Client: The target is a DUF488 domain-containing protein: MVNFKTIGYGGRDSNSLIKALKEMNAEAVIDVRHKPYCGWNRDFCGEVLKDKLAAEGIDYLWISDLGNMSRDINKIKLVNEARGIEKVLSVATQYEYDTVVLLCAEADEKKCHRSYVRDKLAAAVNLPSFHPV

The starting design is a 93-residue minibinder: NNNVKISENQVKHISDLIKELRKKGEKVPEEEKISDSEIDIIEKLLKEAGKSENSKEPLEEIEKRTEKLLKKSKKYLGPPLRAIIKSVKKIKQ

Computed backbone of the complex, before any changes:
């Protein structure tokens, strides 16, 4: 059964992010930012991050469908929640991931939608319609 | 373990990963290109593993060849390549 964890890159450099991901046994990082851009550190921009993670044997996917369009954390509104959840479960089944880490910018999980997404994914893998390989 | 048998479901799963590898391989930069002949060898080994009473040797060869390809093609083809390796290791356990 696939396990979903979360991480934020706020307060980290790329080396400390990679170290944390390795300690979490991350096989894949799913970027749930609306846009995979970081103005203060190029290493957290999607194509650069993908390259750095691939060098460490960690897969990276940006799934914009799971991006939050709301600035109010009490009113999360994802781009397309159902389609985003389906994409994550499909790729996790296809590639047999045991541990997937959802990534966004905020250091504080309470200020980011990533735990909401994690909980939706955890609920979805427990539904009878889910058929892992 | 001296005797390993791959199931039909496992053959289908790895076959689907090989199909994904070919599809993604059409669109990667030149430095990550994998030849069709190397993918064909892996596909043939999978068919051999499915027909064999003991799948161990063809599975070991799939793992060895796929690990070599992964060293070359990490960024864009890493996901299907790592998935093939992981699947083979699970079957061999």
């Amino acid at each position: 059964m696939v396990n979903f964890k979360t991480i934020g890159y706020g307060g980290r450099d790329s080396n400390s992010l990679i170290k944390a991901l390795k300690e979490m046994n991350a096989e894949a990082v799913i970027d749930v930012r609306h846009k995979p851009y970081c103005g203060w550190n190029r290493d957290f921009c999607g194509e650069v991050l993908k390259d750095k993670l691939a060098a460490e044997g960690i897969d990276y996917l940006w799934i914009s469908d799971l991006g939050n369009m709301s600035r109010d954390i009490n009113k999360i509104k994802l781009v397309n929640e159902a389609r985003g959840i389906e994409k994550v479960l499909s790729v996790a089944t296809q590639y047999e991931y045991d541990t997937v880490v959802l990534l966004c910018a905020e250091a504080d999980e309470k200020k980011c939608h990533r735990s909401y997404v994690r909980d939706k994914l955890a609920a979805a893998v427990n539904l009878p319609s889910f058929h892992p390989v | 373990n001296n005797n390993v048998k791959i199931s039909e479901n496992q053959v289908k799963h790895i076959s689907d990963l090989i199909k994904e590898l070919r599809k993604k391989g059409e669109k990667v930069p030149e430095e990550e290109k994998i030849s069709d002949s190397e993918i064909d060898i892996i596909e043939k080994l999978l068919k051999e593993a499915g027909k064999s009473e003991n799948s161990k040797e063809p599975l070991e060869e799939i793992e060895k060849r796929t690990e070599k390809l992964l060293k070359k093609s990490k960024k864009y083809l890493g996901p299907p390549l790592r998935a093939i390796i992981k699947s083979v290791k699970k079957i061999k356990q």

Where do they meet?

Consultant: Binder helices 1 and 4 lie against target Gln94, Tyr95 and Glu96. Helix 4 also reaches the target's acidic Glu27, Asp59 and Asp98, and the helix carrying Lys50 and Asp51. All structures and effects on binding here are computed rather than measured. Each candidate is compared with the baseline, the best design so far.

Client: Assess whether the binder substitutions Lys75→Gln, Tyr76→Pro and Lys90→Asn damage binding.

Consultant: They do; predicted binding suffers. Position 75 trades a salt bridge to target Glu47 and packing against Lys50 and Asp51 for contact with Ala54. Pro76 loses target Lys50 and may strain helix 4, while Asn90 holds target Glu96 by a hydrogen bond instead of a salt bridge. Any of these could contribute, and none is kept.

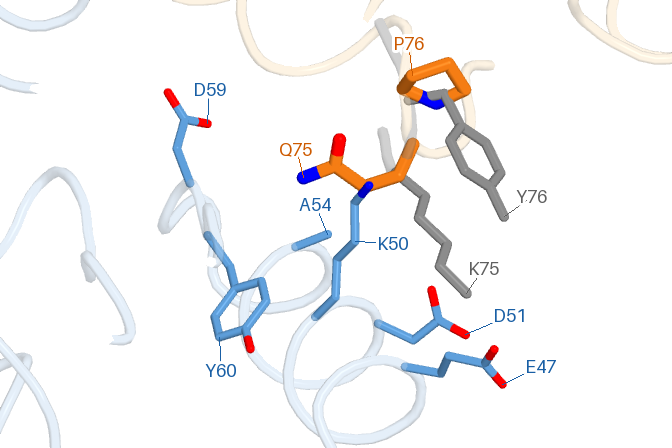
Lys75→Gln and Tyr76→Pro, with old side chains gray and new ones orange, near target Glu47, Lys50, Asp51 and Ala54 in blue. In every panel, a dashed line is a polar contact in that particular model; the text goes by what most predictions agree on, which may be fewer bonds.

Client: Is Ile41→Glu an upgrade over the baseline?

Consultant: No, it's predicted to be a sideways move. Neither side chain at this helix 2 position makes lasting contact with the target, and the baseline stands.

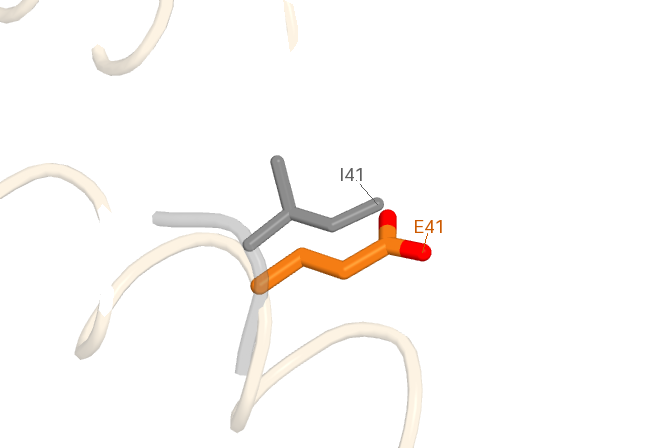
Ile41→Glu, with no target residue near enough to show.

Client: What is the expected outcome of Lys74→His with Pro80→Met?

Consultant: Probably diminished binding, so both are dropped. In helix 4, position 74 still only grazes the target, and Met80 rests on target Tyr95 as proline did. Nearby, binder Lys75 switches its salt bridge from target Glu47 to Asp51, and packing against target Lys50 disappears. Neither substitution can be blamed individually.

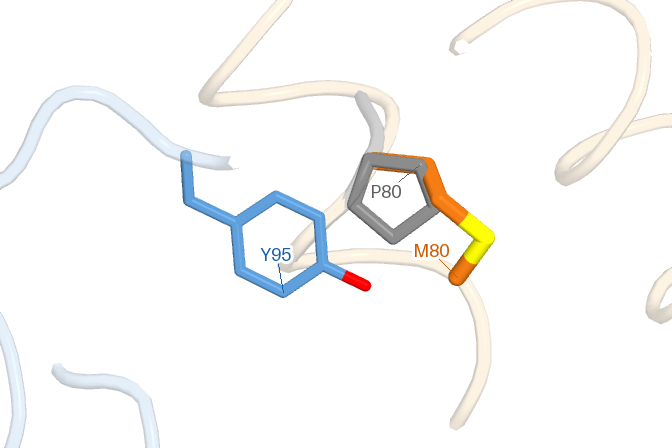
Pro80→Met beside target Tyr95.

Client: Does Ala83→Val damage binding?

Consultant: It does; modelled binding suffers, and alanine stays. This helix 4 residue sits against target Tyr95. Valine also reaches Glu96, but binder His13 and Leu17 lose their packing against target Gln94, and His13 against Glu96 too. The branched side chain may be nudging helix 1 away.

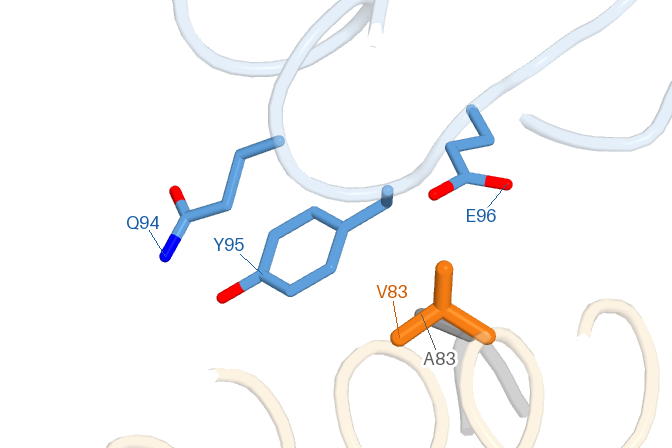
Ala83→Val beside target Gln94, Tyr95 and Glu96.

Client: Is Arg82→Glu an upgrade?

Consultant: No, it's a large predicted downgrade and is discarded. From helix 4, arginine forms a salt bridge with target Asp59 and hydrogen bonds to the backbone of Ala54 and Gly57. The candidate cannot be placed reliably on the target, plausibly because glutamate repels Asp59 and cannot donate those bonds.

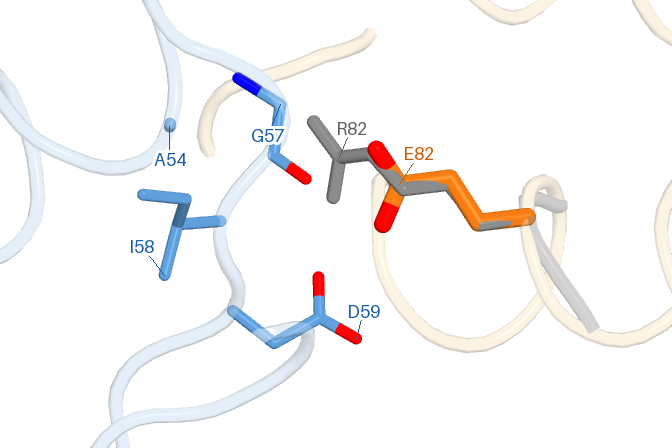
Arg82→Glu overlaid on the baseline's pose, near target Ala54, Gly57 and Asp59.

Client: What should I expect from His13→Thr with Arg82→Thr?

Consultant: Probably much weaker binding, so the baseline holds. His13, in helix 1, lies against target Gln94, Glu96 and Val133 and hydrogen-bonds to Glu96. Threonine may be too short to replace either it or Arg82, but no dependable model of the complex emerges to show which matters more.

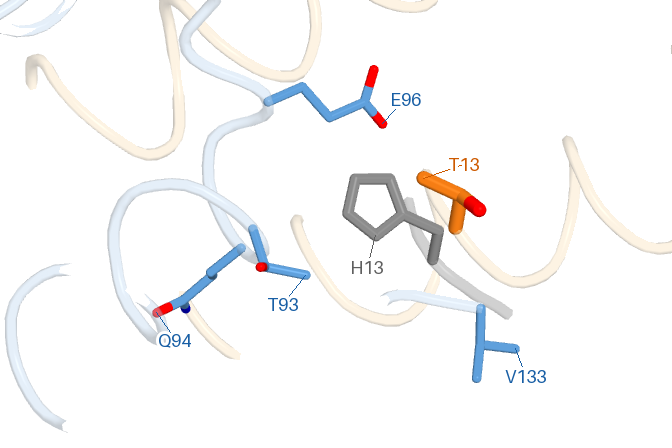
His13→Thr near target Gln94, Glu96 and Val133.

Client: Assess whether Lys90→Arg damages binding.

Consultant: It doesn't; predicted binding improves, making this the baseline. Lysine in helix 4 pairs only with target Glu96. Arginine bridges both Glu96 and Asp98, packs against Glu96 and hydrogen-bonds to its backbone. Its broad guanidinium group seems to suit this acidic loop, even though binder Tyr76 and Pro80 lose their contacts.

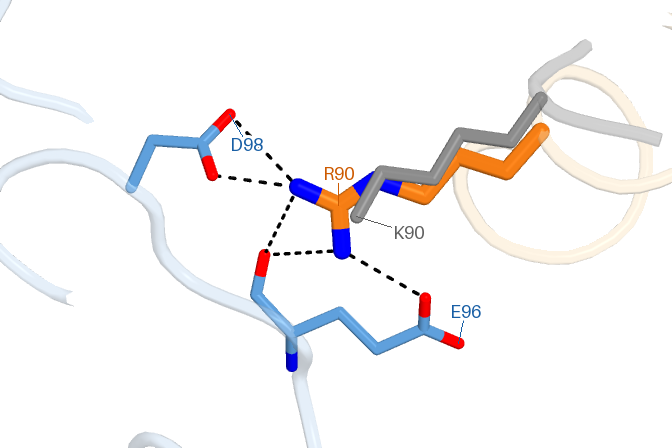
Lys90→Arg beside target Glu96 and Asp98.

Client: Are Glu20→Lys, Arg82→Thr and Lys86→Leu together an upgrade?

Consultant: No, they're a steep predicted downgrade, and none carries forward. In the baseline, Glu20 in helix 1 hydrogen-bonds to target Tyr95, Arg82 pairs with target Asp59, and Lys86 in helix 4 bridges target Glu27 and Asp98. Removing two positive charges facing acids is a plausible cause, though the candidate has no trustworthy bound arrangement to inspect.

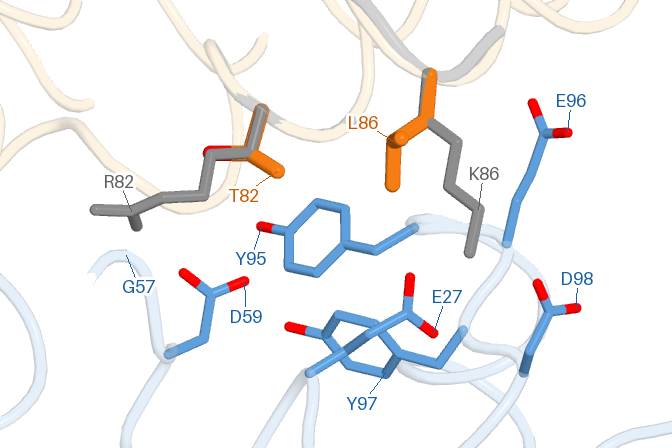
Lys86→Leu and Arg82→Thr overlaid on the baseline's pose, near target Glu27, Asp59 and Asp98.

Client: What is the expected outcome of Gln10→Arg with Leu21→Val?

Consultant: Probably improved binding, and both helix 1 substitutions join the baseline. Gln10 has no persistent partner, whereas Arg10 forms a salt bridge with target Glu96 and leans on Val133. Position 21 stays off the interface. Binder Lys75 also gains a salt bridge to target Asp51. Arg10 looks the likelier contributor, but no candidate isolates it.

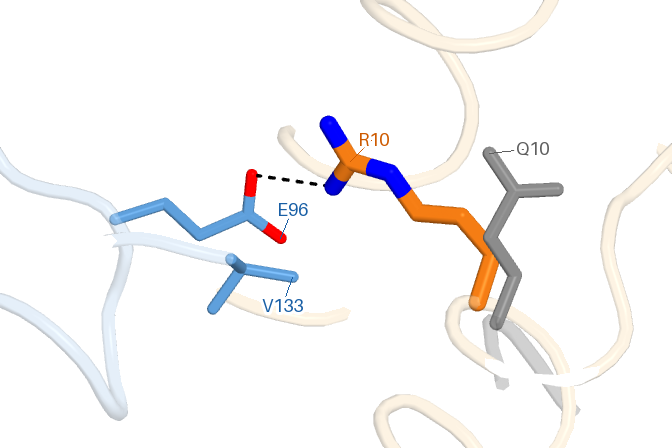
Gln10→Arg beside target Glu96 and Val133.

Client: Does Glu57→Lys damage binding?

Consultant: It doesn't; computed binding is stable. This helix 3 position has no settled target contact with either charge, and the baseline is unchanged.

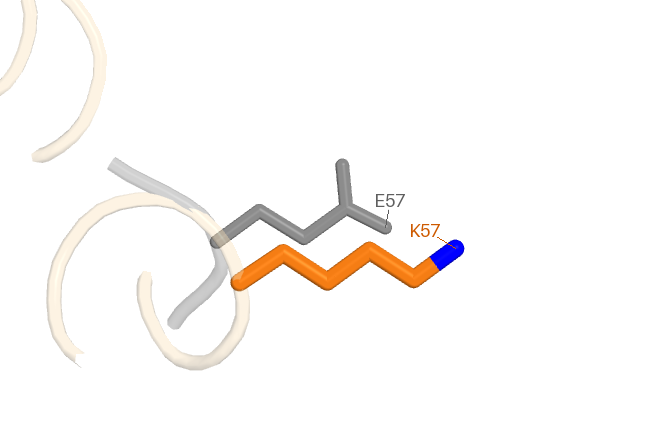
Glu57→Lys, with no target residue close enough to appear.

Client: Is combining Ile34→Val, Glu57→Lys and Pro79→Ile an upgrade?

Consultant: Yes, it's a predicted upgrade, and all three enter the baseline. In helix 4, Ile79 keeps proline's contacts with target Asp59 and Tyr95 and adds Leu61, suggesting that a larger hydrophobic side chain fills this patch better. Loop residue 34 and residue 57 remain off the interface. Glu57→Lys alone is about neutral, but the other two are never separated.

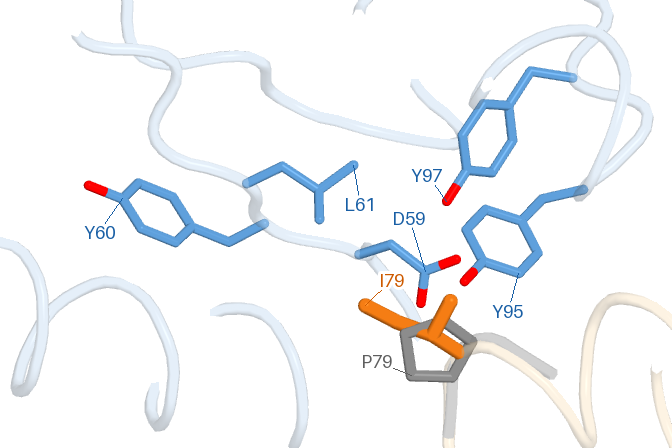
Pro79→Ile among target Asp59, Leu61 and Tyr95.

Client: What should I expect from Arg90→Tyr?

Consultant: Probably diminished binding, so arginine stays. Tyrosine gives up the salt bridges to target Glu96 and Asp98 and finds no stable replacement. That loop appears to favor positive charge over bulk alone.

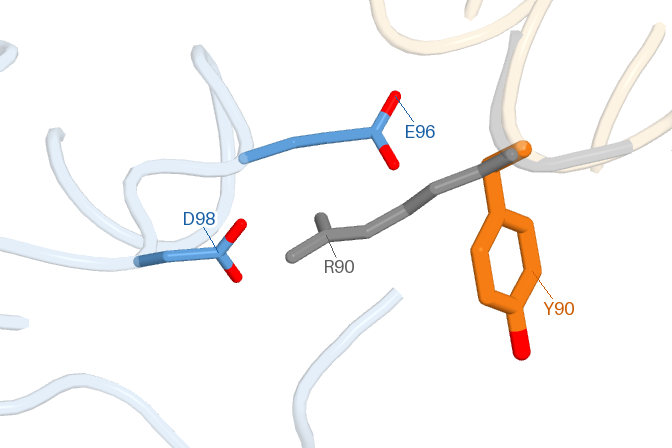
Arg90→Tyr near target Glu96 and Asp98.

Client: Assess whether Lys74→Met, Ile79→Gln and Arg82→Thr damage binding.

Consultant: They do; predicted binding suffers badly, and all are rejected. Met74 goes from a glancing contact to packing against target Gly57. Gln79 gains a hydrogen bond to target Tyr97 but loses Leu61, and Thr82 lets go of target Gly57 and Asp59. Binder Lys75 also loses target Asp51. The new contacts apparently cannot repay the lost hydrophobic packing and salt bridges.

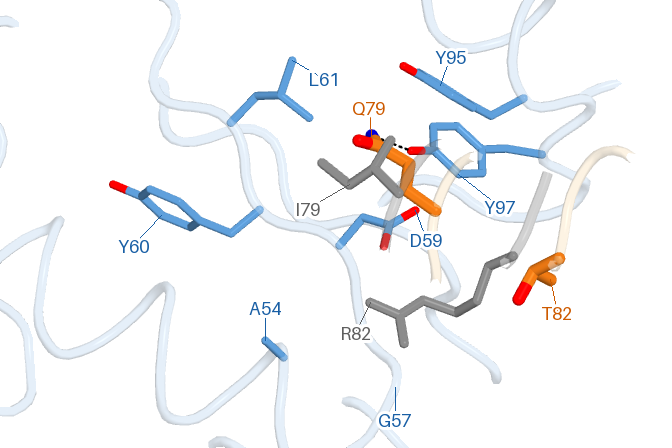
Ile79→Gln and Arg82→Thr near target Gly57, Asp59, Leu61 and Tyr97.

Client: Is Glu20→Asp with Arg82→His an upgrade?

Consultant: No, it's a sideways move in the predictions, so the baseline remains. The shorter Asp20 keeps target Tyr95 but loses the hydrogen bond to Gln94, and His82 retains none of arginine's contacts. Gains elsewhere, including a hydrogen bond from binder Lys24 to target Tyr95, may compensate, but the contacts don't fully explain why losing Arg82 is tolerated here.

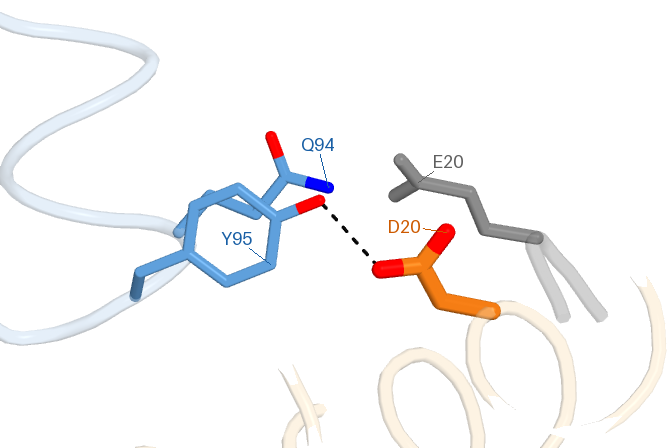
Glu20→Asp beside target Gln94 and Tyr95.

Client: What is the expected outcome of Arg10→Lys, Glu20→Tyr and Lys75→Tyr?

Consultant: Probably diminished binding, and none is adopted. Lys10 preserves the salt bridge to target Glu96. Tyr20 merely brushes target Tyr95, losing the hydrogen bonds to it and Gln94. Tyr75 spreads over target Asp51, Ala54 and Ala55 but forfeits the Asp51 salt bridge. The polar losses may outweigh the added packing.

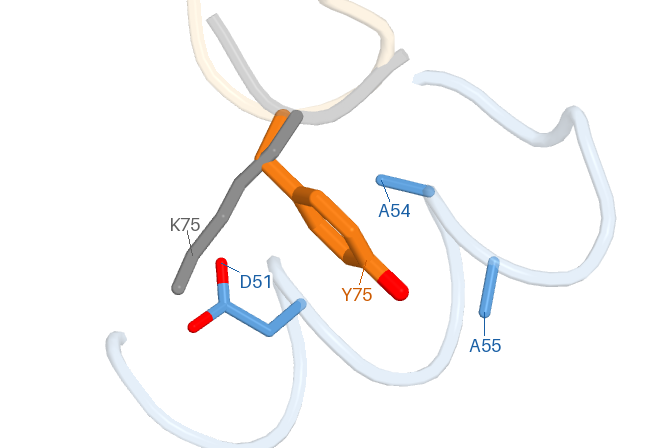
Lys75→Tyr beside target Asp51, Ala54 and Ala55.

Client: Do Arg82→Met, Ala83→Val and Lys86→Phe damage binding?

Consultant: They do; predicted binding falls sharply, so the baseline stands. No credible bound structure emerges. Hydrophobic side chains cannot replace the salt bridges to target Asp59, Glu27 and Asp98, and Val83 is already unfavorable alone, so all three may contribute.

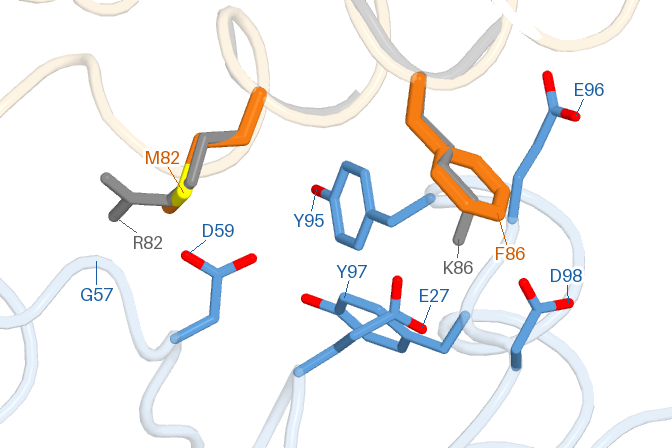
Lys86→Phe and Arg82→Met overlaid on the baseline's pose, near target Glu27, Asp59 and Asp98.

Client: Is Leu17→Gln an upgrade?

Consultant: No, it's a predicted downgrade, and leucine stays. Both side chains reach from helix 1 to target Tyr95, and glutamine even adds a hydrogen bond to the Gln94 backbone. Contacts alone don't explain the drop; perhaps the aromatic ring prefers a nonpolar neighbor.

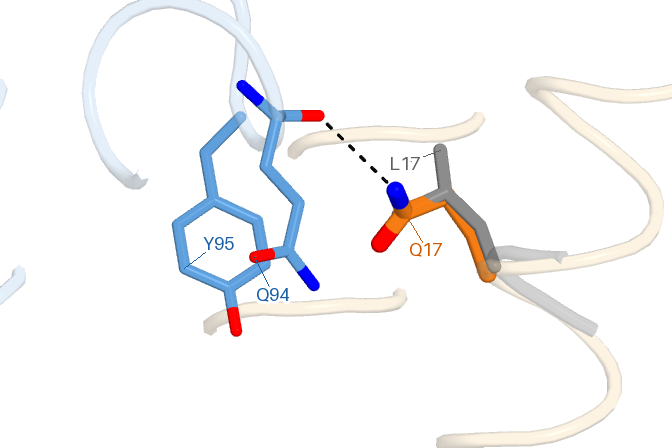
Leu17→Gln beside target Gln94 and Tyr95.

Client: Which design comes out best overall?

Consultant: The one carrying Gln10→Arg, Leu21→Val, Ile34→Val, Glu57→Lys, Pro79→Ile and Lys90→Arg: NNNVKISENRVKHISDLIKEVRKKGEKVPEEEKVSDSEIDIIEKLLKEAGKSENSKKPLEEIEKRTEKLLKKSKKYLGIPLRAIIKSVKRIKQ

Its predicted binding is far better than the starting design's, and its interface is modelled with confidence.

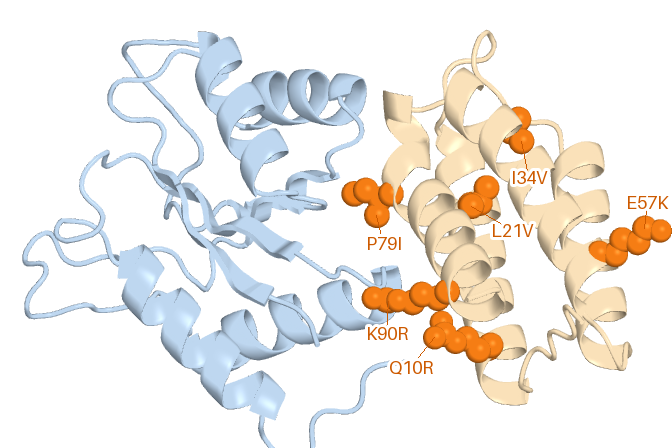
The final complex, with the target pale blue, the binder pale orange and side chains that differ from the start as orange spheres.

Client: What does this target want from a binder?

Consultant: The predictions favor a nonpolar core around target Tyr95, made of binder Leu17, a small Ala83 and an Ile79 that also reaches target Leu61. Beside it, binder His13, Glu20 and Ser87 supply hydrogen bonds to the target's Gln94 to Glu96 stretch.

Around that core, they favor long, positive side chains facing the target's acids: binder Arg10 to Glu96, Lys75 to Asp51, Arg82 to Asp59, Lys86 to Glu27 and Asp98, and Arg90 to Glu96 and Asp98.

They disfavor valine at binder position 83, glutamine at 17, tyrosine at 90 and especially glutamate at 82. Every candidate lacking Arg82 fares far worse except the one pairing His82 with Asp20, so keeping arginine there is the safer choice.